# Mutating a two-helix minibinder against a Leptospiraceae Hpt domain

The surface this binder covers is mostly helical, with exposed leucines, a phenylalanine and several glycines bordered by charged side chains. It belongs to an Hpt domain-containing protein from a Leptospiraceae bacterium.

Target sequence: MGDLTSIIDPVKMEELRKLGGDTNEFLLELLNNYQSRFAELITEIEGHHNAGNLDGLRRSVHSLKGATVSLGLLNISRIIKDLDAEVKQANVDNVETSIKAMRDLEPELLELIAALQ

Starting binder, 80 residues: NSKSLKEQVKERIEEILKIAAESFKKQALDLVDEHFAEHGDNPSDEDLQDLYDAIVLPKQIAMMGIEFNLKNLIEEVMAL

Predicted structure:
Amino acid sequence: MGDLTSIIDPVKMEELRKLGGDTNEFLLELLNNYQSRFAELITEIEGHHNAGNLDGLRRSVHSLKGATVSLGLLNISRIIKDLDAEVKQANVDNVETSIKAMRDLEPELLELIAALQ
Amino acid sequence: NSKSLKEQVKERIEEILKIAAESFKKQALDLVDEHFAEHGDNPSDEDLQDLYDAIVLPKQIAMMGIEFNLKNLIEEVMAL
């Protein structure tokens, strides 16, 4: 059986379900909005990095971190938290590796969305 | 329940608000705990701004929950 607790914090998931009236509908709305924002922000992060735009990079990374952590997405959170701390210190060495790692996690986000239908 | 529709709607709105407030409170206080565990008791101004930015998100999610549940409540009432 798929193990959603490796993808989303089960405590956070239940809190978000409760906030929406104890169905998956609200959580799904949040996750679908996140999936779109995740794709957009990853593209922004990549674009700012490629352009050498450190201020844009910091803002887009910070935005993705906030959205990810607020939904309790465990694996993406680990990556984006580290990246956020690094770009705050102007360390851009891991941006490309972090982008790839997060893109590789999009399938598990889609798996979570599908499992909650 | 023998309550009027008016009373039922008011009770639902009160419950919606209560759940949203508890959600925000828990998330915000957890974020404070995480923040001070990471930065210690003497955070910089930048660290405090980051805490504020982090707290705004559960506030926004709680407000989205209110809107979501109010839409559902109204749809249920309209279907009667």

The binder's first helix lies along target K12, E15, K18 and L19. Its second runs from target H62 and K88, past G66, to F26, L30 and G20.

All structures and binding effects here are computed, and none is measured. Each candidate is made from the incumbent, the best design so far, and compared with it.

## S23A

Binder S23, on the first helix, rests against target L19. With alanine there, the candidate ranks lower. A23 only grazes L19, and binder D50 loses its packing on target H62. The smaller side chain probably covers the leucine less well.

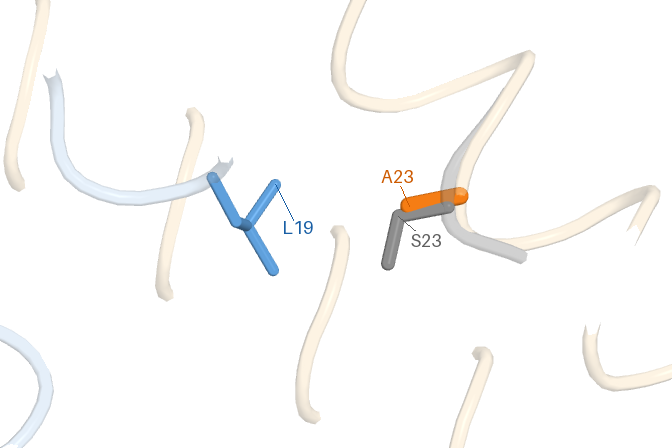
S23A beside target L19, with the old side chain in gray, the new one in orange and target residues in blue. Here and below, any dashes link polar atoms that lie close in one sampled model; the text follows the consensus of the predictions, so the two can differ.

## A20E and N69Q

Binder A20 brushes target L19, while N69 hydrogen-bonds to the L19 backbone and packs against G20. Predicted affinity decreases sharply, and the model cannot place the binder reliably. A charge beside the leucine or an overlong amide could be responsible.

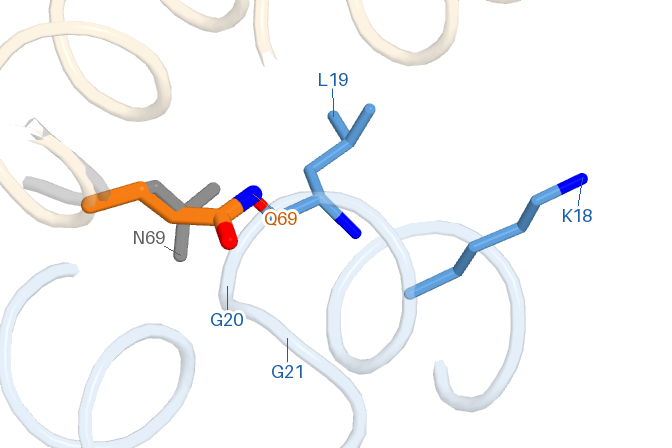
N69Q near target K18, L19, G20 and G21.

## K26Y and D50L

Binder K26 packs against target E15 and forms a salt bridge with it. D50 lies against target H62 and pairs with K88. The candidate scores below the incumbent. Y26 still touches E15, but L50 has no lasting contact, and binder Q27 loses its hydrogen bond to E15. Removing the salt bridges is a likely cost, though the mutations' shares cannot be separated.

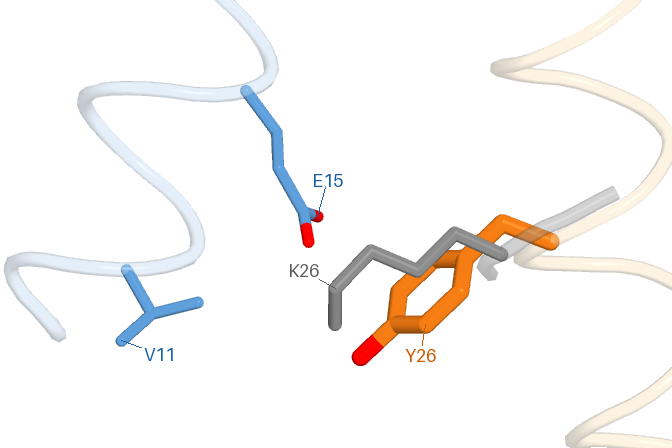
K26Y with target V11 and E15.

## Q27N and L57I

Binder Q27 hydrogen-bonds to target K12 and E15, and L57, on the second helix, covers target G66. This candidate ranks higher and becomes the incumbent, carrying both mutations forward. N27 keeps the bond to K12, and I57 still covers G66. A glycine leaves a helix surface open to close packing, which isoleucine may suit, but the contacts show no clear gain for either mutation.

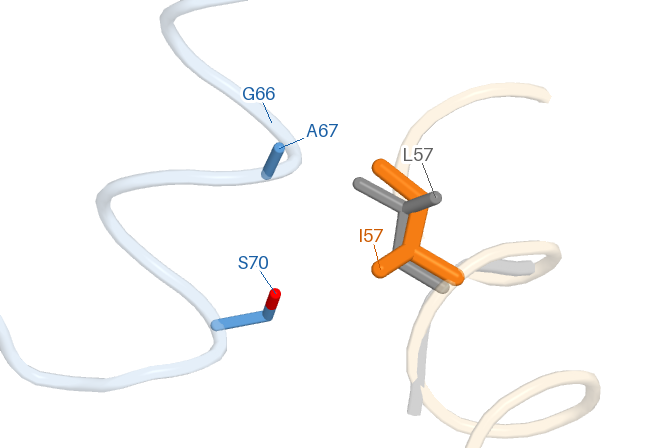
L57I facing target G66, A67 and S70.

## I19T and E34K

Binder I19 packs against target K18 and L19, while E34, farther along the first helix, has no regular partner on the target. Predicted affinity decreases steeply, and the binder shifts position. T19 retains only L19, and K34 remains out of contact. Lost nonpolar surface may be the cause, though the charge reversal could contribute.

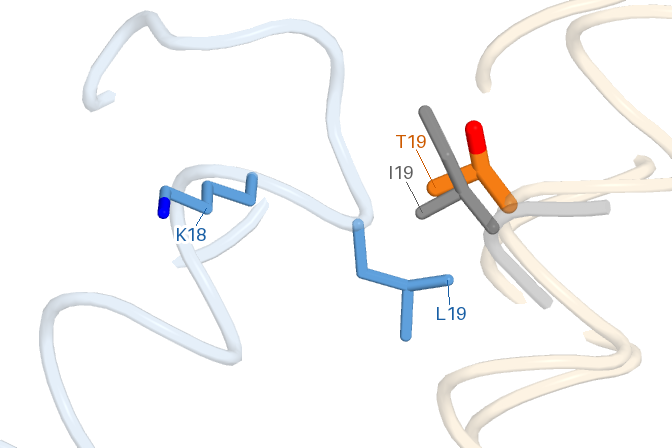
I19T next to target K18 and L19.

## K25A

Binder K25, on the first helix, makes no sustained contact with the target. The candidate ranks about level with the incumbent, which stays. Alanine makes no contact either, so this lysine seems dispensable for recognition.

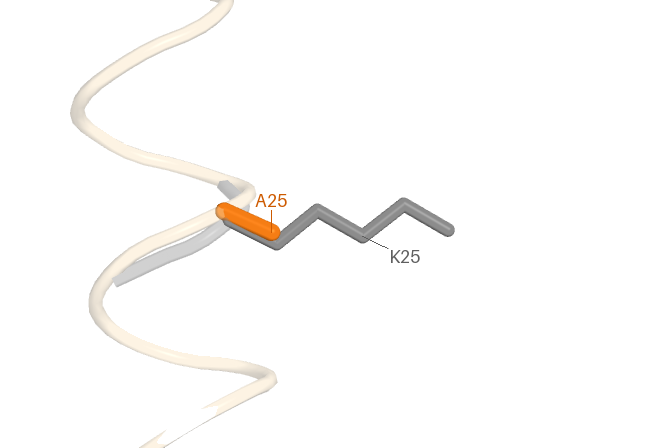
K25A, with no target residue close enough to draw.

## M78K

Binder M78 sits near the end of the second helix, off the interface. Predicted affinity is essentially unchanged, and the mutation is not kept. The new charge finds no target partner.

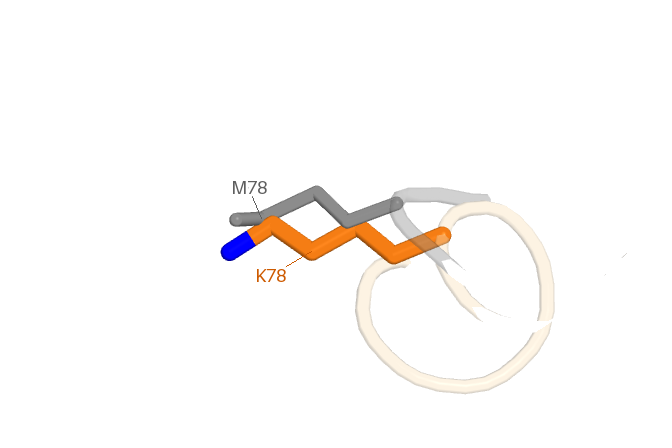
M78K, with no target residue within drawing range.

## I61V and A62N

In the incumbent, binder I61 lightly touches target L16, L19, F26, L30 and S70, and A62 skims L19. The candidate scores far below it, with no dependable binding mode. Valine may underfill this largely nonpolar patch, or asparagine may crowd it with a polar group.

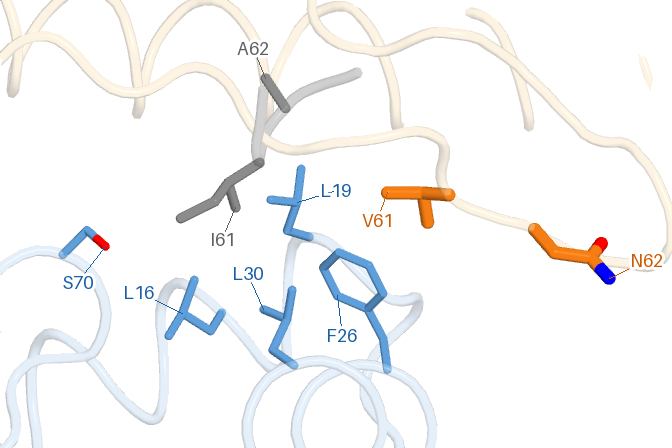
I61V and A62N laid onto the earlier design's pose, with target L16, L19, F26, L30 and S70.

## H35F

Binder H35, on the first helix, does not regularly meet the target. The candidate scores about the same, and the incumbent stands. Phenylalanine also stays out of contact, so its hydrophobic ring apparently has nothing on the target to cover.

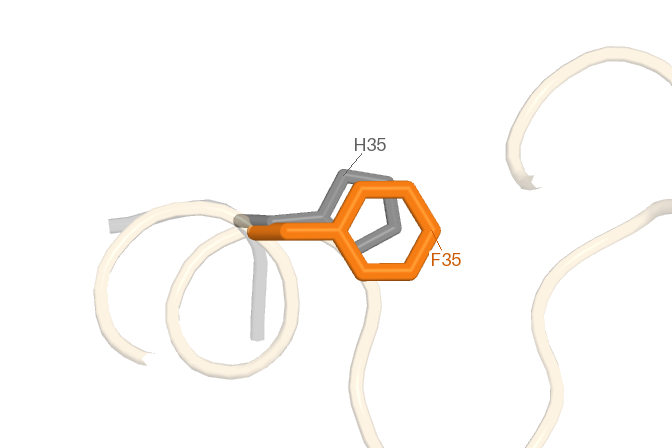
H35F, with no target residue near enough to show.

## A20V and K26Y

Binder A20 just reaches target L19, and K26 forms its salt bridge with E15. The candidate ranks much lower. V20 now packs against L19, but Y26 leaves the interface and binder N69 loses its packing on target G20. The new contact evidently fails to compensate, and valine's bulk may itself disturb the fit.

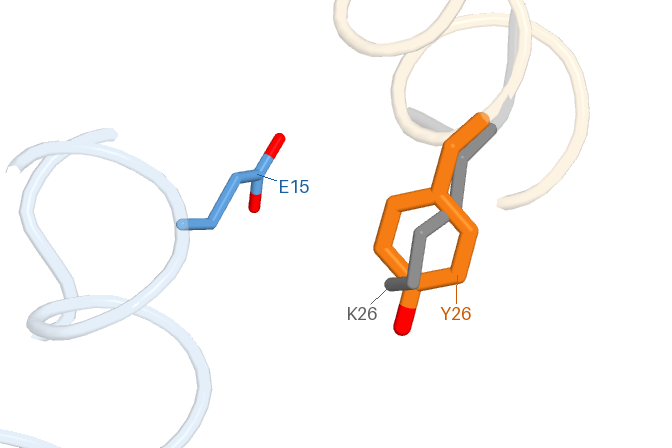
K26Y and target E15.

## F68L

Binder F68, on the second helix, lies against target G20, E25 and F26. Predicted affinity decreases greatly with leucine. L68 reaches E25 and F26 but not G20. Hydrophobicity alone seems insufficient here, perhaps because a flat ring is needed to span the site.

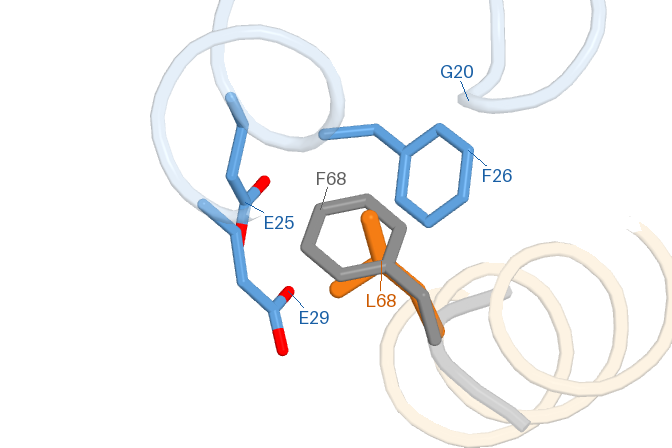
F68L among target G20, E25, F26 and E29.

## D53P and F68Y

Binder D53 now makes only glancing contact with target H62, while F68 spans G20, E25 and F26. The result scores far below the incumbent. P53 loses touch with the target, whereas Y68 keeps the ring's contacts and adds a hydrogen bond to E25. Proline may distort the second helix, but a cost from the hydroxyl cannot be excluded.

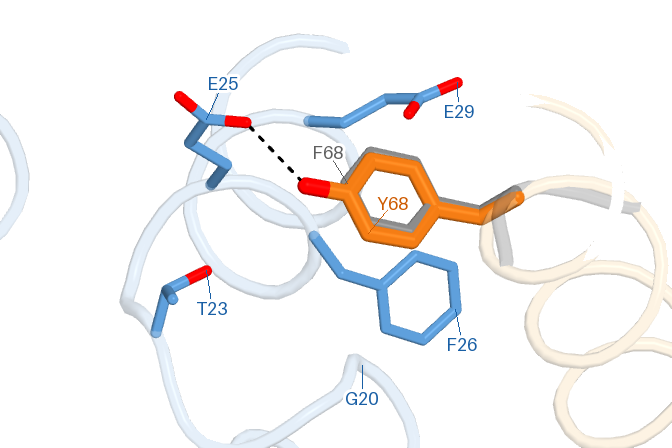
F68Y with target G20, T23, E25, F26 and E29.

## I57Q and M64Y

Binder I57 covers target G66, and M64 packs against F26 and L30. This pair ranks lower. Both new residues keep those partners, while binder I61 gains packing on target S70 and F68 on E29. The contacts do not explain the decline, although burying polar groups on nonpolar surfaces could be costly.

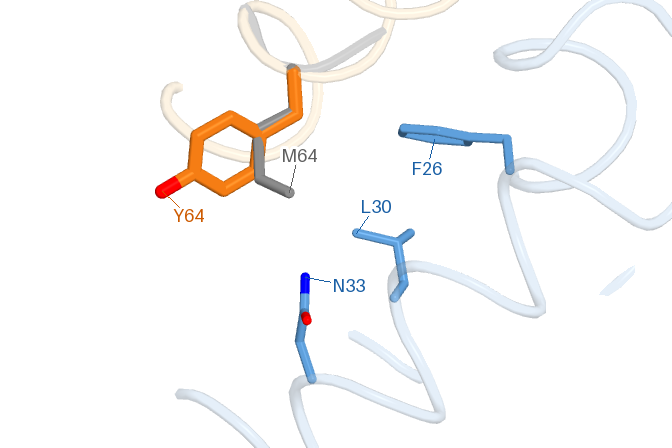
M64Y beside target F26, L30 and N33.

## F68G

This mutation removes the binder ring that lies on target G20, E25 and F26. The candidate scores far below the incumbent. G68 holds no contact with the target, and glycine may also loosen the helix. As with leucine, the result suggests that the ring matters.

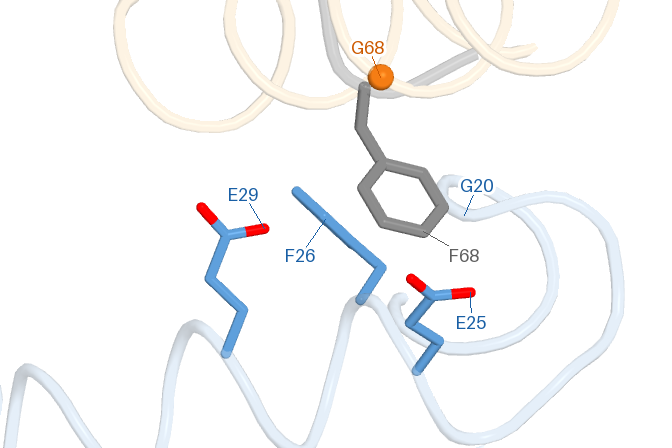
F68G opposite target G20, E25, F26 and E29.

## K26Y and G65H

Binder K26 pairs with target E15, and G65, on the second helix, lies just within reach of L19 and F26. Predicted affinity decreases drastically, and no convincing placement emerges. Histidine may not fit the space over the glycine, adding to the loss of the lysine's charge. Every candidate with K26Y has ranked lower, but each carries another mutation too.

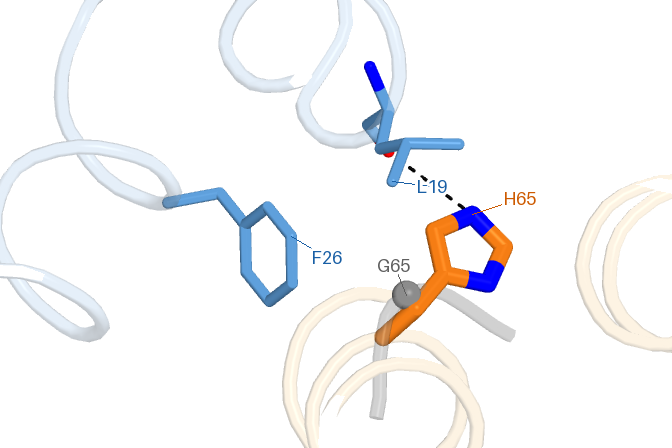
G65H near target L19 and F26.

## I19E

Binder I19 covers target K18 and L19. With glutamate there, the candidate ranks lower. E19 packs against K18 without forming a salt bridge, and it gives up L19. Like the threonine candidate, this suggests a preference for a nonpolar side chain that reaches both residues.

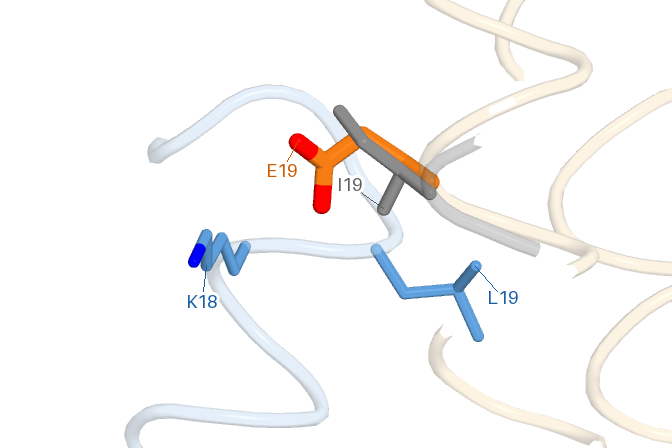
I19E alongside target K18 and L19.

## S23Y

Binder S23 packs only against target L19. Predicted affinity increases with tyrosine, and this candidate becomes the incumbent. Y23 keeps L19 and extends to E15 and L16. The broad ring probably buries surface that serine leaves open, consistent with the decline on shrinking to alanine.

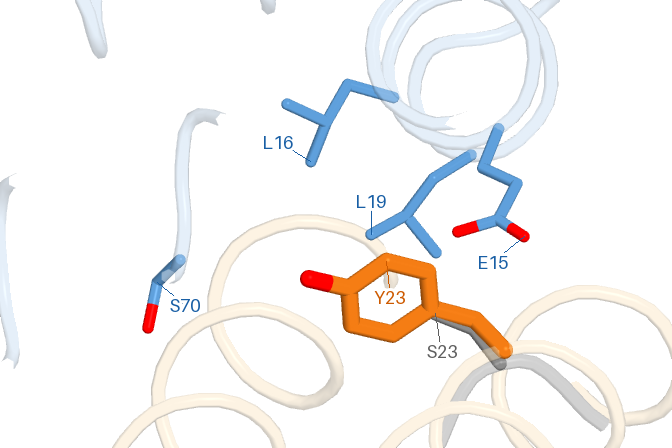
S23Y with target E15, L16, L19 and S70.

## Y23M and A62P

Binder Y23 lies across target E15, L16 and L19, and A62 grazes L19. The candidate ranks far lower and has no reliably predicted position on the target. Methionine may be a poor substitute for the ring, and proline may disrupt the second helix, so neither can be singled out.

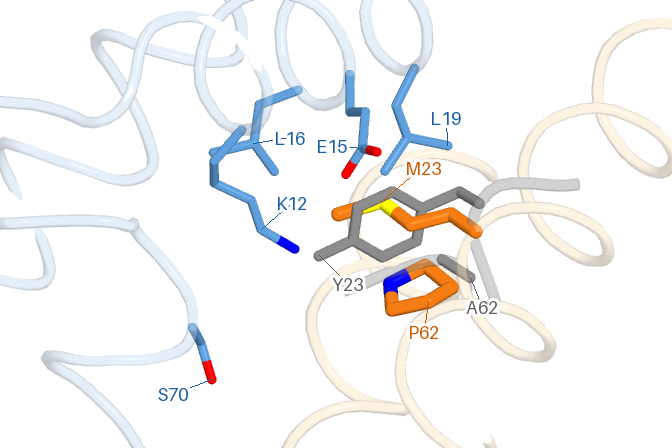
Y23M and A62P with target K12, E15, L16, L19 and S70.

## The final design

The best design overall carries S23Y, Q27N and L57I, and it ranks far higher than the start. Its interface is predicted with confidence, and in this model binder N27 hydrogen-bonds to both target K12 and E15.

Final sequence: NSKSLKEQVKERIEEILKIAAEYFKKNALDLVDEHFAEHGDNPSDEDLQDLYDAIVIPKQIAMMGIEFNLKNLIEEVMAL

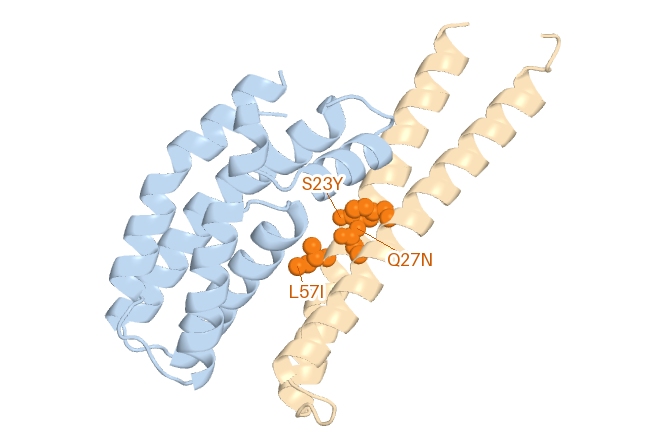
The final complex, with the target in pale blue, the binder in pale orange and the side chains that differ from the start as orange spheres.

## What the target wants from a binder

The predictions favor broad coverage of the target's exposed nonpolar surface. Single mutations give the clearest support: phenylalanine at binder position 68 over target G20, E25 and F26, tyrosine at 23 across E15, L16 and L19, and isoleucine at 19 against K18 and L19.

Paired mutations suggest, less firmly, keeping binder I57, I61 and M64 as nonpolar cover for target G66, F26 and L30. Around them, the favored design has charges at binder K26 and D50, opposite target E15 and K88. It also has short amides at N27, for target K12 and E15, and N69, for the L19 backbone.

The predictions disfavor smaller side chains at binder positions 23 and 68 and polar ones at 19. Candidates that enlarge binder A20, A62 or G65, or put proline in the second helix, also rank much lower, though always with a second mutation present. The mutations tried off the interface, at binder positions 25, 35 and 78, leave predicted affinity about where it was.